Substitutions in an antibody Fv modelled against a Complex 1 LYR protein domain-containing protein from Brassicaceae

Target: MVSKSQVLSLCRSLLRTGRQYNDYNIRSYVKRRTLDGFRMNKSLTDPSKVNEAYAEGKAQLEVAERVLKVYLAYPPKTKNIMELKLQ

Starting Fv, numbered sequentially along each chain: VH: EVQLVESGGGLVQPGGSLRLSCAASGFSIRKYAMHWVRQAPGKGLEWVAYINAFYGDTYYADSVKGRFTISADTSKNTAYLQMNSLRAEDTAVYYCARANTGGLFPHAGIGYWGQGTLVTVSS VL: DIQMTQSPSSLSASVGDRVTITCRASQSIIVFLAWYQQKPGKAPKLLIYSIPLLQSGVPSRFSGSRSGTDFTLTISSLQPEDFATYYCQQSKIGSPWTFGQGTKVEIK

The two are predicted to dock like this:
Amino acid sequence: MVSKSQVLSLCRSLLRTGRQYNDYNIRSYVKRRTLDGFRMNKSLTDPSKVNEAYAEGKAQLEVAERVLKVYLAYPPKTKNIMELKLQ
Amino acid sequence: EVQLVESGGGLVQPGGSLRLSCAASGFSIRKYAMHWVRQAPGKGLEWVAYINAFYGDTYYADSVKGRFTISADTSKNTAYLQMNSLRAEDTAVYYCARANTGGLFPHAGIGYWGQGTLVTVSS
Amino acid sequence: DIQMTQSPSSLSASVGDRVTITCRASQSIIVFLAWYQQKPGKAPKLLIYSIPLLQSGVPSRFSGSRSGTDFTLTISSLQPEDFATYYCQQSKIGSPWTFGQGTKVEIK
């Protein structure tokens, strides 16, 4: 059983994931897709269709969080502190 | 089990048309972006087209824009590639493929592939 | 369009060798790079996405890394089943997706 609270929490989590990118196109894309996806699913009343949509959104969140961790862990293009040379 | 079966390939003259089909099973094509990727004989992979049936968006490689149309029939769980004004350089094996995850985050790679259908464009 | 340039075009190695394949992007693709394996007569198989993330069922001897716009696929100990052609692919939002030209790995 998927509650409205669970659906709202998923939406907030997806939006939070998108906001963490330092790239405008990624932030805009994820925000747009998240909001449009929830709007398009808003009229679902069949419990099995609601459960299926929630499971898909949750799977997408899990991948998005893994990709975000990679994004955040990679060094910036500019190499400074950790590439200090000992000469 | 995710399966993708392409059909509709064959021999066609330059300027002709073909429609490729991709019958999907084990998932709903409404929920995952679908791709067409081609490979000319002895050559590398070339991305051709993308559709997300849920969000209603499509994208095409510049080499096929205006000539090819990707579409989906979610009731038949089948994606299509309509190929018009075919040229010799369109000769390739055409793979149907599914995104690794749902369409919100397309950069998780192209996770599932069919076995391909051969299109030969020749006089 | 973003061009993906792979090197080398081909290589030969022995079972057990460490193999490195490089892919360079013509402009930033951030972390949005995937690696595929293709055996003769077969469809490509996704190995790695978003630089180091292994697809389910892919052996841990495969790894990916990035330095700037240079991306590397490493096979830590080459196995007989790793004979194949490897492709990189960028999937940056807002650009057409493009593949590198491929690297053929031959096992001696």

All structures and changes in binding described here are computed predictions, not measurements.

Trial 1. Light-chain p.Phe32Ile replaces a CDR-L1 ring that rests against target Ile26. The predicted binding outlook is strongly negative, and the starting design remains the current lead. The variant has no reliable docking arrangement; the shorter, branched side chain may cover Ile26 less well.

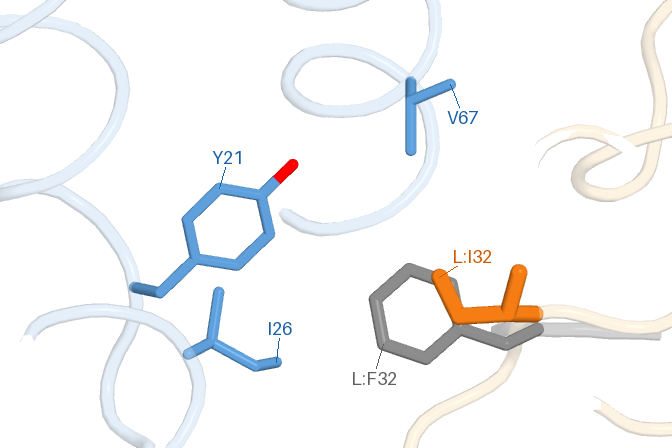
Light-chain p.Phe32Ile overlaid on the earlier pose, with the old side chain gray, the new one orange and target Tyr21, Ile26 and Val67 blue. In every panel, a dashed line is a polar contact in that particular model; a bond that most other predictions lack is treated as absent in the text.

Trial 2. Heavy-chain p.Gly102Ile alters a CDR-H3 residue grazing target Gln60, while light-chain p.Ile93Glu alters a CDR-L3 residue contacting target Ile26 and Tyr29. The computed binding call is a large loss. No dependable pose emerges. Either stiffening the loop or placing a charge against hydrophobic side chains could be responsible.

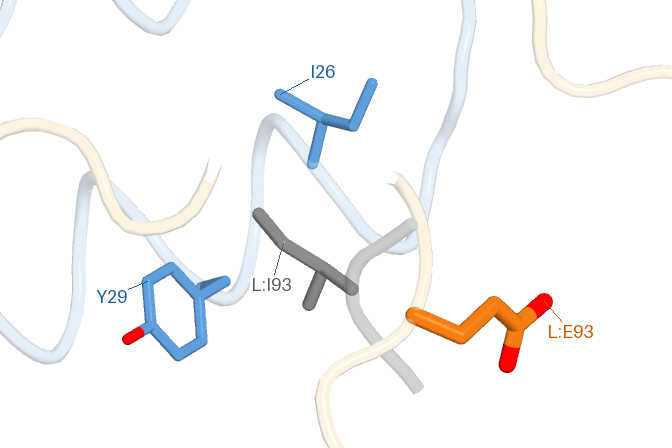
Light-chain p.Ile93Glu overlaid on the earlier pose, beside target Ile26 and Tyr29.

Trial 3. Heavy-chain p.Phe54Trp enlarges a CDR-H2 ring lying on target Gly37, Met40 and Asn41, and light-chain p.Val31Tyr enlarges a CDR-L1 residue touching target Val70 and Tyr71. Compared with the current lead, the pair is predicted to reduce affinity sharply. Placement on the target becomes uncertain, perhaps through crowding at either site.

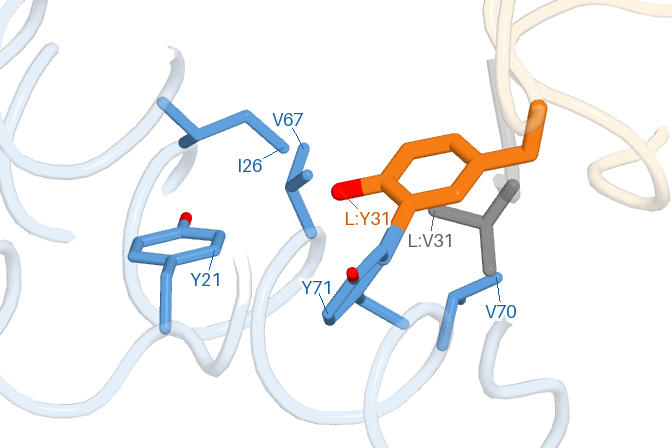
Light-chain p.Val31Tyr with target Val67, Val70 and Tyr71.

Trial 4. Heavy-chain p.Thr101Ile and p.Leu104Phe both lie in CDR-H3. Thr101 contacts target Val63; Leu104 contacts target Leu14, Arg33 and Gln60, and its backbone hydrogen-bonds to Gln60. Modelled binding is severely impaired. The complex is too uncertain to assign contacts, although the added bulk may exceed the space around this loop.

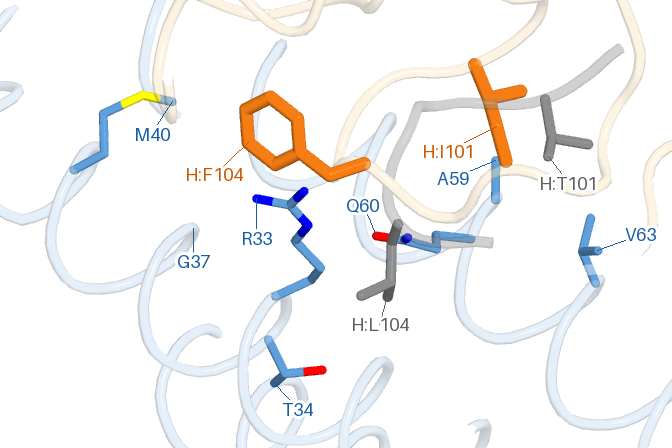
Heavy-chain p.Thr101Ile and p.Leu104Phe with target Arg33, Gly37, Gln60 and Val63.

Trial 5. Heavy-chain p.Phe105Lys replaces a CDR-H3 ring seated against target Val30 and Ala64. The predicted outcome for engagement of the target is a large loss. No credible binding mode remains, plausibly because this nonpolar site needs a broad hydrophobic face and offers little to offset a buried charge.

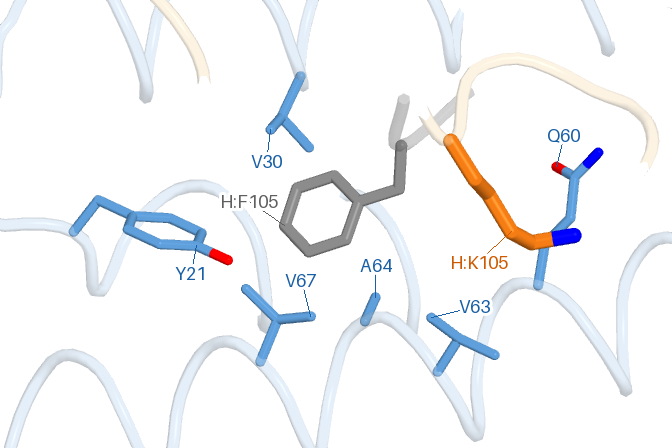
Heavy-chain p.Phe105Lys with target Val30, Val63, Ala64 and Val67.

Trial 6. Heavy-chain p.Tyr55Trp changes a CDR-H2 residue that hydrogen-bonds to the backbone of target Arg33 and lies against Arg33, Asp36, Gly37 and Met40. With this variant, binding is expected to fall far below that of the current lead. The pose is unresolved. Tryptophan lacks the hydroxyl that probably makes the hydrogen bond.

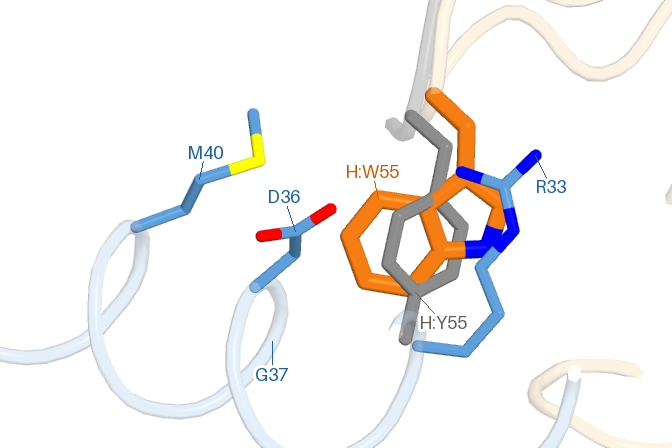
Heavy-chain p.Tyr55Trp with target Arg33, Asp36, Gly37 and Met40.

Trial 7. Heavy-chain p.Tyr55His puts a smaller, polar ring at the same site beside target Arg33. The predicted outlook is strongly negative, again without a trustworthy pose. Since larger and smaller rings both fare poorly, the reach and hydroxyl of tyrosine seem to matter more than aromaticity alone.

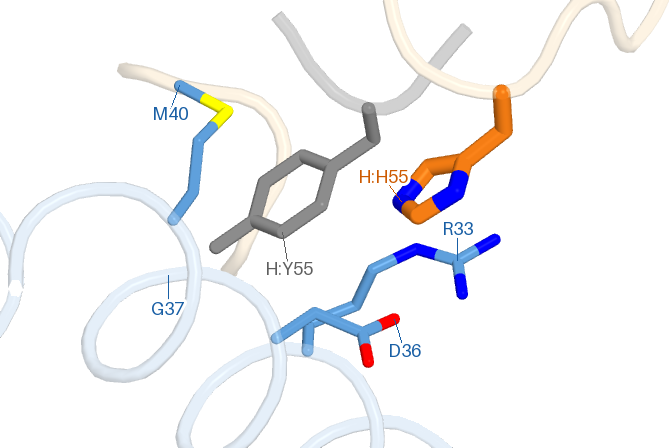
Heavy-chain p.Tyr55His with target Arg33, Asp36, Gly37 and Met40.

Trial 8. Heavy-chain p.Ala99Gly changes a CDR-H3 residue without persistent target contact, and light-chain p.Val31Phe replaces the valine touching target Val70 and Tyr71. The computed call is a large loss of binding, with no settled docking position. Together with trial 3, this suggests limited room for a ring at light-chain position 31, but neither trial isolates that effect.

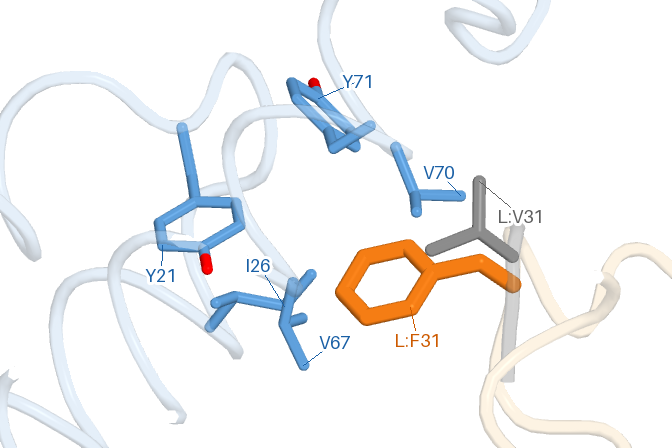
Light-chain p.Val31Phe with target Val67, Val70 and Tyr71.

Trial 9. Heavy-chain p.Gly103Lys adds a charged side chain to a CDR-H3 residue whose backbone hydrogen-bonds to target Tyr29. It is predicted to enhance affinity greatly, and the variant becomes the current lead. Lys103 forms a salt bridge with target Glu56, while heavy-chain His107 takes over hydrogen bonding to Tyr29 and rests against it. Light-chain Ile51 gains target Val70, and light-chain Leu53 loses target Val67. The new charge pair and the His107 interaction probably account for the gain.

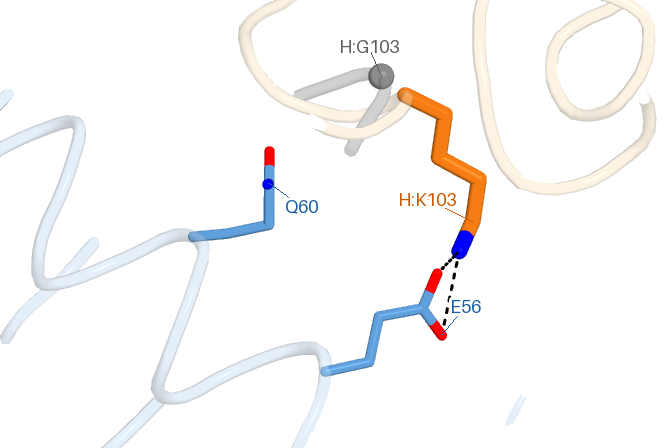
Heavy-chain p.Gly103Lys with target Glu56 and Gln60.

Trial 10. Heavy-chain p.Leu104Phe, now alone, replaces the leucine that contacts target Leu14 and Gln60 and makes a backbone hydrogen bond to Gln60. Modelled binding is impaired. Phe104 touches target Gly37 and Gln60 but loses both Leu14 and the hydrogen bond, suggesting that a flat ring cannot seat itself as leucine does.

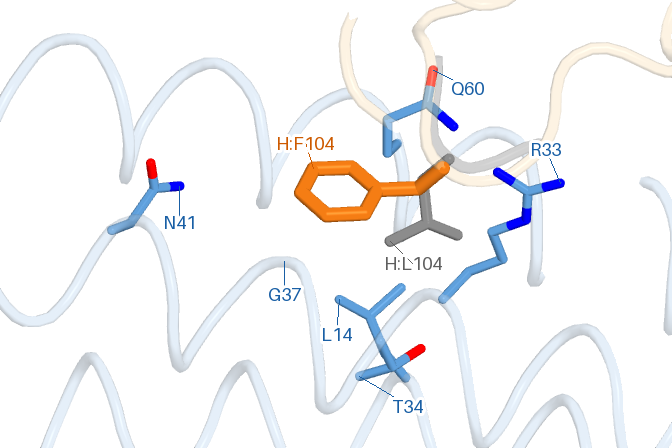
Heavy-chain p.Leu104Phe with target Leu14, Gly37 and Gln60.

Trial 11. Light-chain p.Ser28Tyr alters a CDR-L1 residue with no lasting target contact. The predicted outcome for engagement is essentially no change, and the substitution is not retained. Tyr28 only brushes target Tyr71 and Pro76, probably burying too little surface to matter.

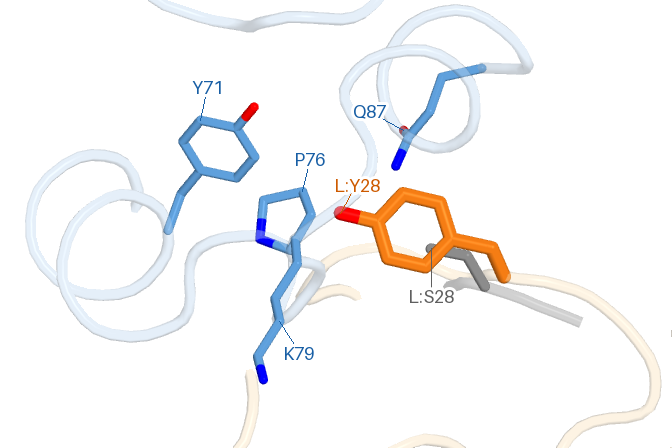
Light-chain p.Ser28Tyr with target Tyr71 and Pro76.

Trial 12. Heavy-chain p.Tyr50Trp enlarges a CDR-H2 residue that makes no regular target contact, and light-chain p.Ile93Leu reshapes the side chain touching target Ile26 and Tyr29. Binding is expected to decrease greatly relative to the current lead. Trp50 merely skims Tyr29, and light-chain Leu93 and Ile30 both lose Ile26. Heavy-chain His107 releases Tyr29, which instead meets heavy-chain Pro106 and the Lys103 backbone. This rearrangement may explain the loss, but either substitution could drive it.

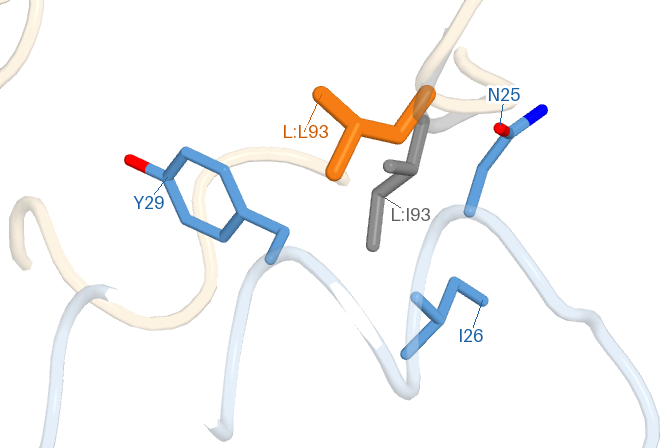
Light-chain p.Ile93Leu with target Asn25, Ile26 and Tyr29.

Trial 13. Heavy-chain p.Tyr55Trp, at the residue contacting target Arg33 and Asp36, is paired with light-chain p.Ile93Leu, beside target Ile26 and Tyr29. The predicted outlook is strongly negative. Trp55 gains target Gly37 as heavy-chain Phe54 loses it, and the hydrogen bond to the Arg33 backbone disappears. Leu93 again misses Ile26, and heavy-chain His107 again leaves Tyr29. These recurring changes cast suspicion on Leu93, although p.Tyr55Trp is unfavorable by itself in trial 6.

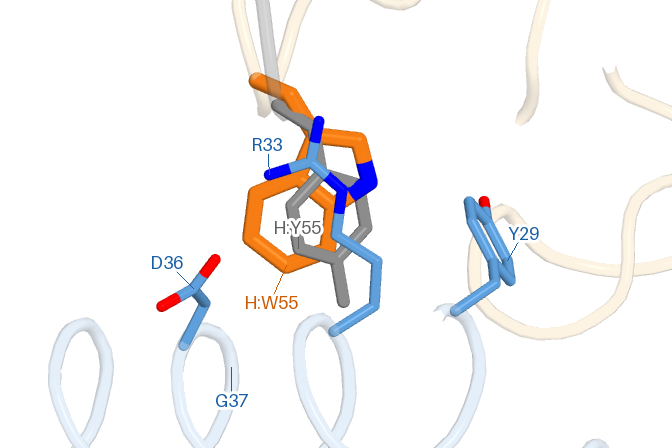
Heavy-chain p.Tyr55Trp with target Tyr29, Arg33, Asp36 and Gly37.

Trial 14. Heavy-chain p.Phe105Trp enlarges a ring that now contacts target Val30 and Val67, at a residue whose backbone hydrogen-bonds to target Gln60. The computed binding call is a gain, making this variant the current lead. Trp105 gives up that bond but keeps both valines and adds target Ile26 and Val63; the heavy-chain Leu104 backbone gains a hydrogen bond to target Tyr29. The indole likely fills the hydrophobic space between the target helices more completely, consistent with the poor result for lysine.

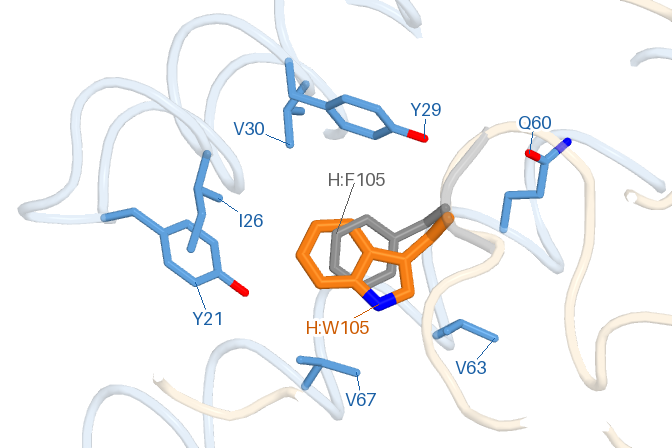
Heavy-chain p.Phe105Trp with target Ile26, Val30, Val63 and Val67.

Trial 15. Heavy-chain p.Lys31Arg changes a CDR-H1 residue that touches target Glu52 and Glu56 and forms a salt bridge with Glu52. Light-chain p.Val31Ile extends a side chain now touching target Val67 and Tyr71. Together they are predicted to enhance affinity, and both enter the current lead. Arg31 bridges both glutamates and Ile31 keeps the valine's partners, although light-chain Ser50 loses target Val67 and light-chain Ile51 loses target Val70. Broader charge pairing or snugger aliphatic contact could underlie the gain; their contributions are not separated.

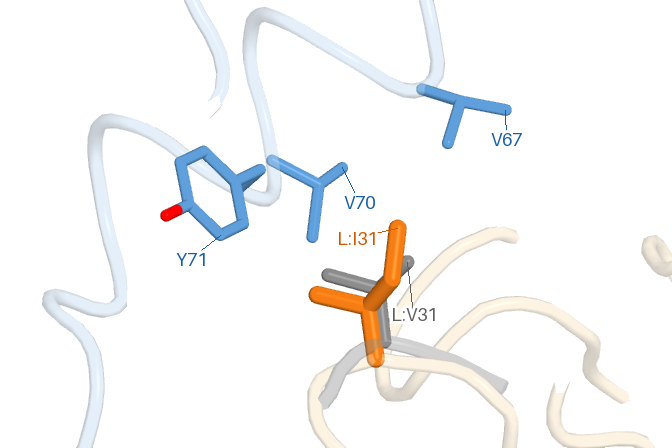
Light-chain p.Val31Ile with target Val67, Val70 and Tyr71.

Trial 16. Heavy-chain p.Phe54Leu removes the ring lying across target Gly37 and Met40. Modelled binding is severely impaired. Leu54 retains only Met40, and CDR-H3 contacts shift, with heavy-chain His107 losing its hydrogen bond to target Tyr29. Glycine leaves a flat patch of helix that phenylalanine probably covers better than leucine.

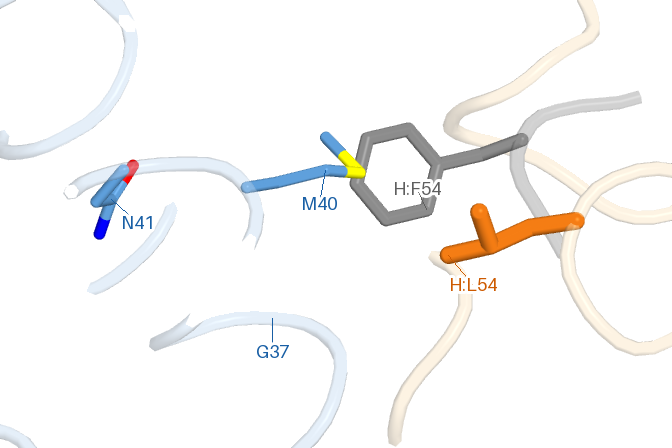
Heavy-chain p.Phe54Leu with target Gly37, Met40 and Asn41.

Trial 17. Light-chain p.Tyr49Gln replaces a framework residue hydrogen-bonded to target Arg66. The predicted outcome for engagement is a large loss. Gln49 makes no stable target contact, probably because it is too short. Light-chain Ile31 also loses target Val67, and the bond between heavy-chain His107 and target Tyr29 is lost, which the local change does not readily explain.

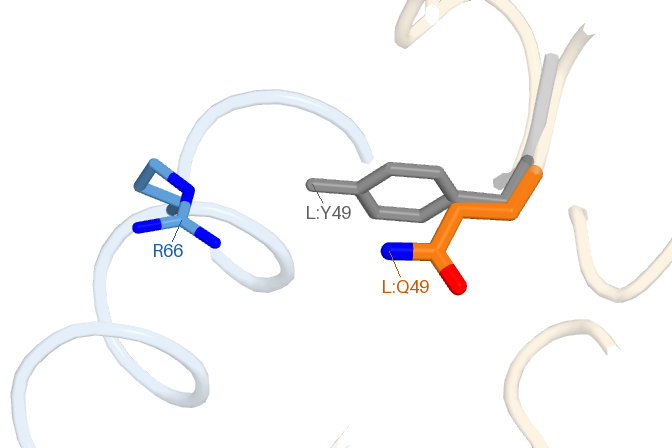
Light-chain p.Tyr49Gln with target Arg66.

The best design overall is that of trial 15, carrying heavy-chain p.Lys31Arg, p.Gly103Lys and p.Phe105Trp and light-chain p.Val31Ile. It has a confidently modelled interface and is predicted to bind far better than the starting Fv.

Final Fv: VH: EVQLVESGGGLVQPGGSLRLSCAASGFSIRRYAMHWVRQAPGKGLEWVAYINAFYGDTYYADSVKGRFTISADTSKNTAYLQMNSLRAEDTAVYYCARANTGKLWPHAGIGYWGQGTLVTVSS VL: DIQMTQSPSSLSASVGDRVTITCRASQSIIIFLAWYQQKPGKAPKLLIYSIPLLQSGVPSRFSGSRSGTDFTLTISSLQPEDFATYYCQQSKIGSPWTFGQGTKVEIK

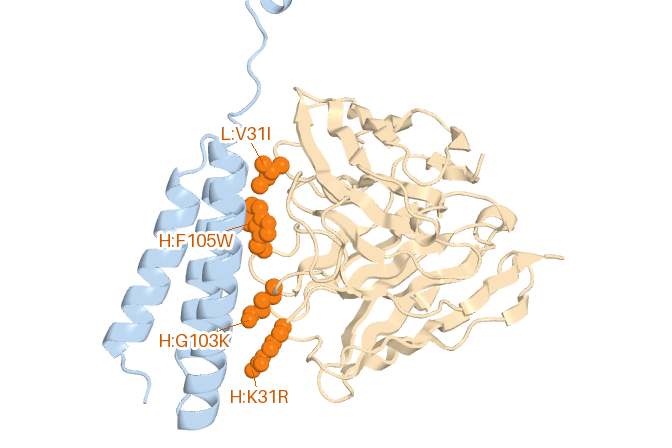
The whole final complex, with the target pale blue, the binder pale orange and side chains that differ from the start as orange spheres.

The predictions favor a hydrophobic center flanked by complementary charges. Heavy-chain position 105 suits a large aromatic, preferably tryptophan, against target Ile26, Val30 and Val67, with leucine at 104 reaching target Leu14 and Gln60. Basic residues at heavy-chain 31 and 103 complement target Glu52 and Glu56. The target helix from Arg33 to Met40 is best matched by heavy-chain Phe54 and Tyr55, with the untested Asp57 pairing with Arg33. On the light chain, the models favor Phe32 and Ile93 against target Ile26, a branched aliphatic at 31, and Tyr49 for target Arg66.

They disfavor charge at heavy-chain 105, phenylalanine at heavy-chain 104, and the tested replacements of heavy-chain Phe54 and Tyr55 and light-chain Phe32 and Tyr49. Rings at light-chain 31 and changes to light-chain Ile93 are suspect only on the evidence of paired substitutions. Loss of the hydrogen bond between heavy-chain His107 and target Tyr29 repeatedly accompanies large predicted losses, so it appears worth preserving, even though it may only reflect a well-seated loop.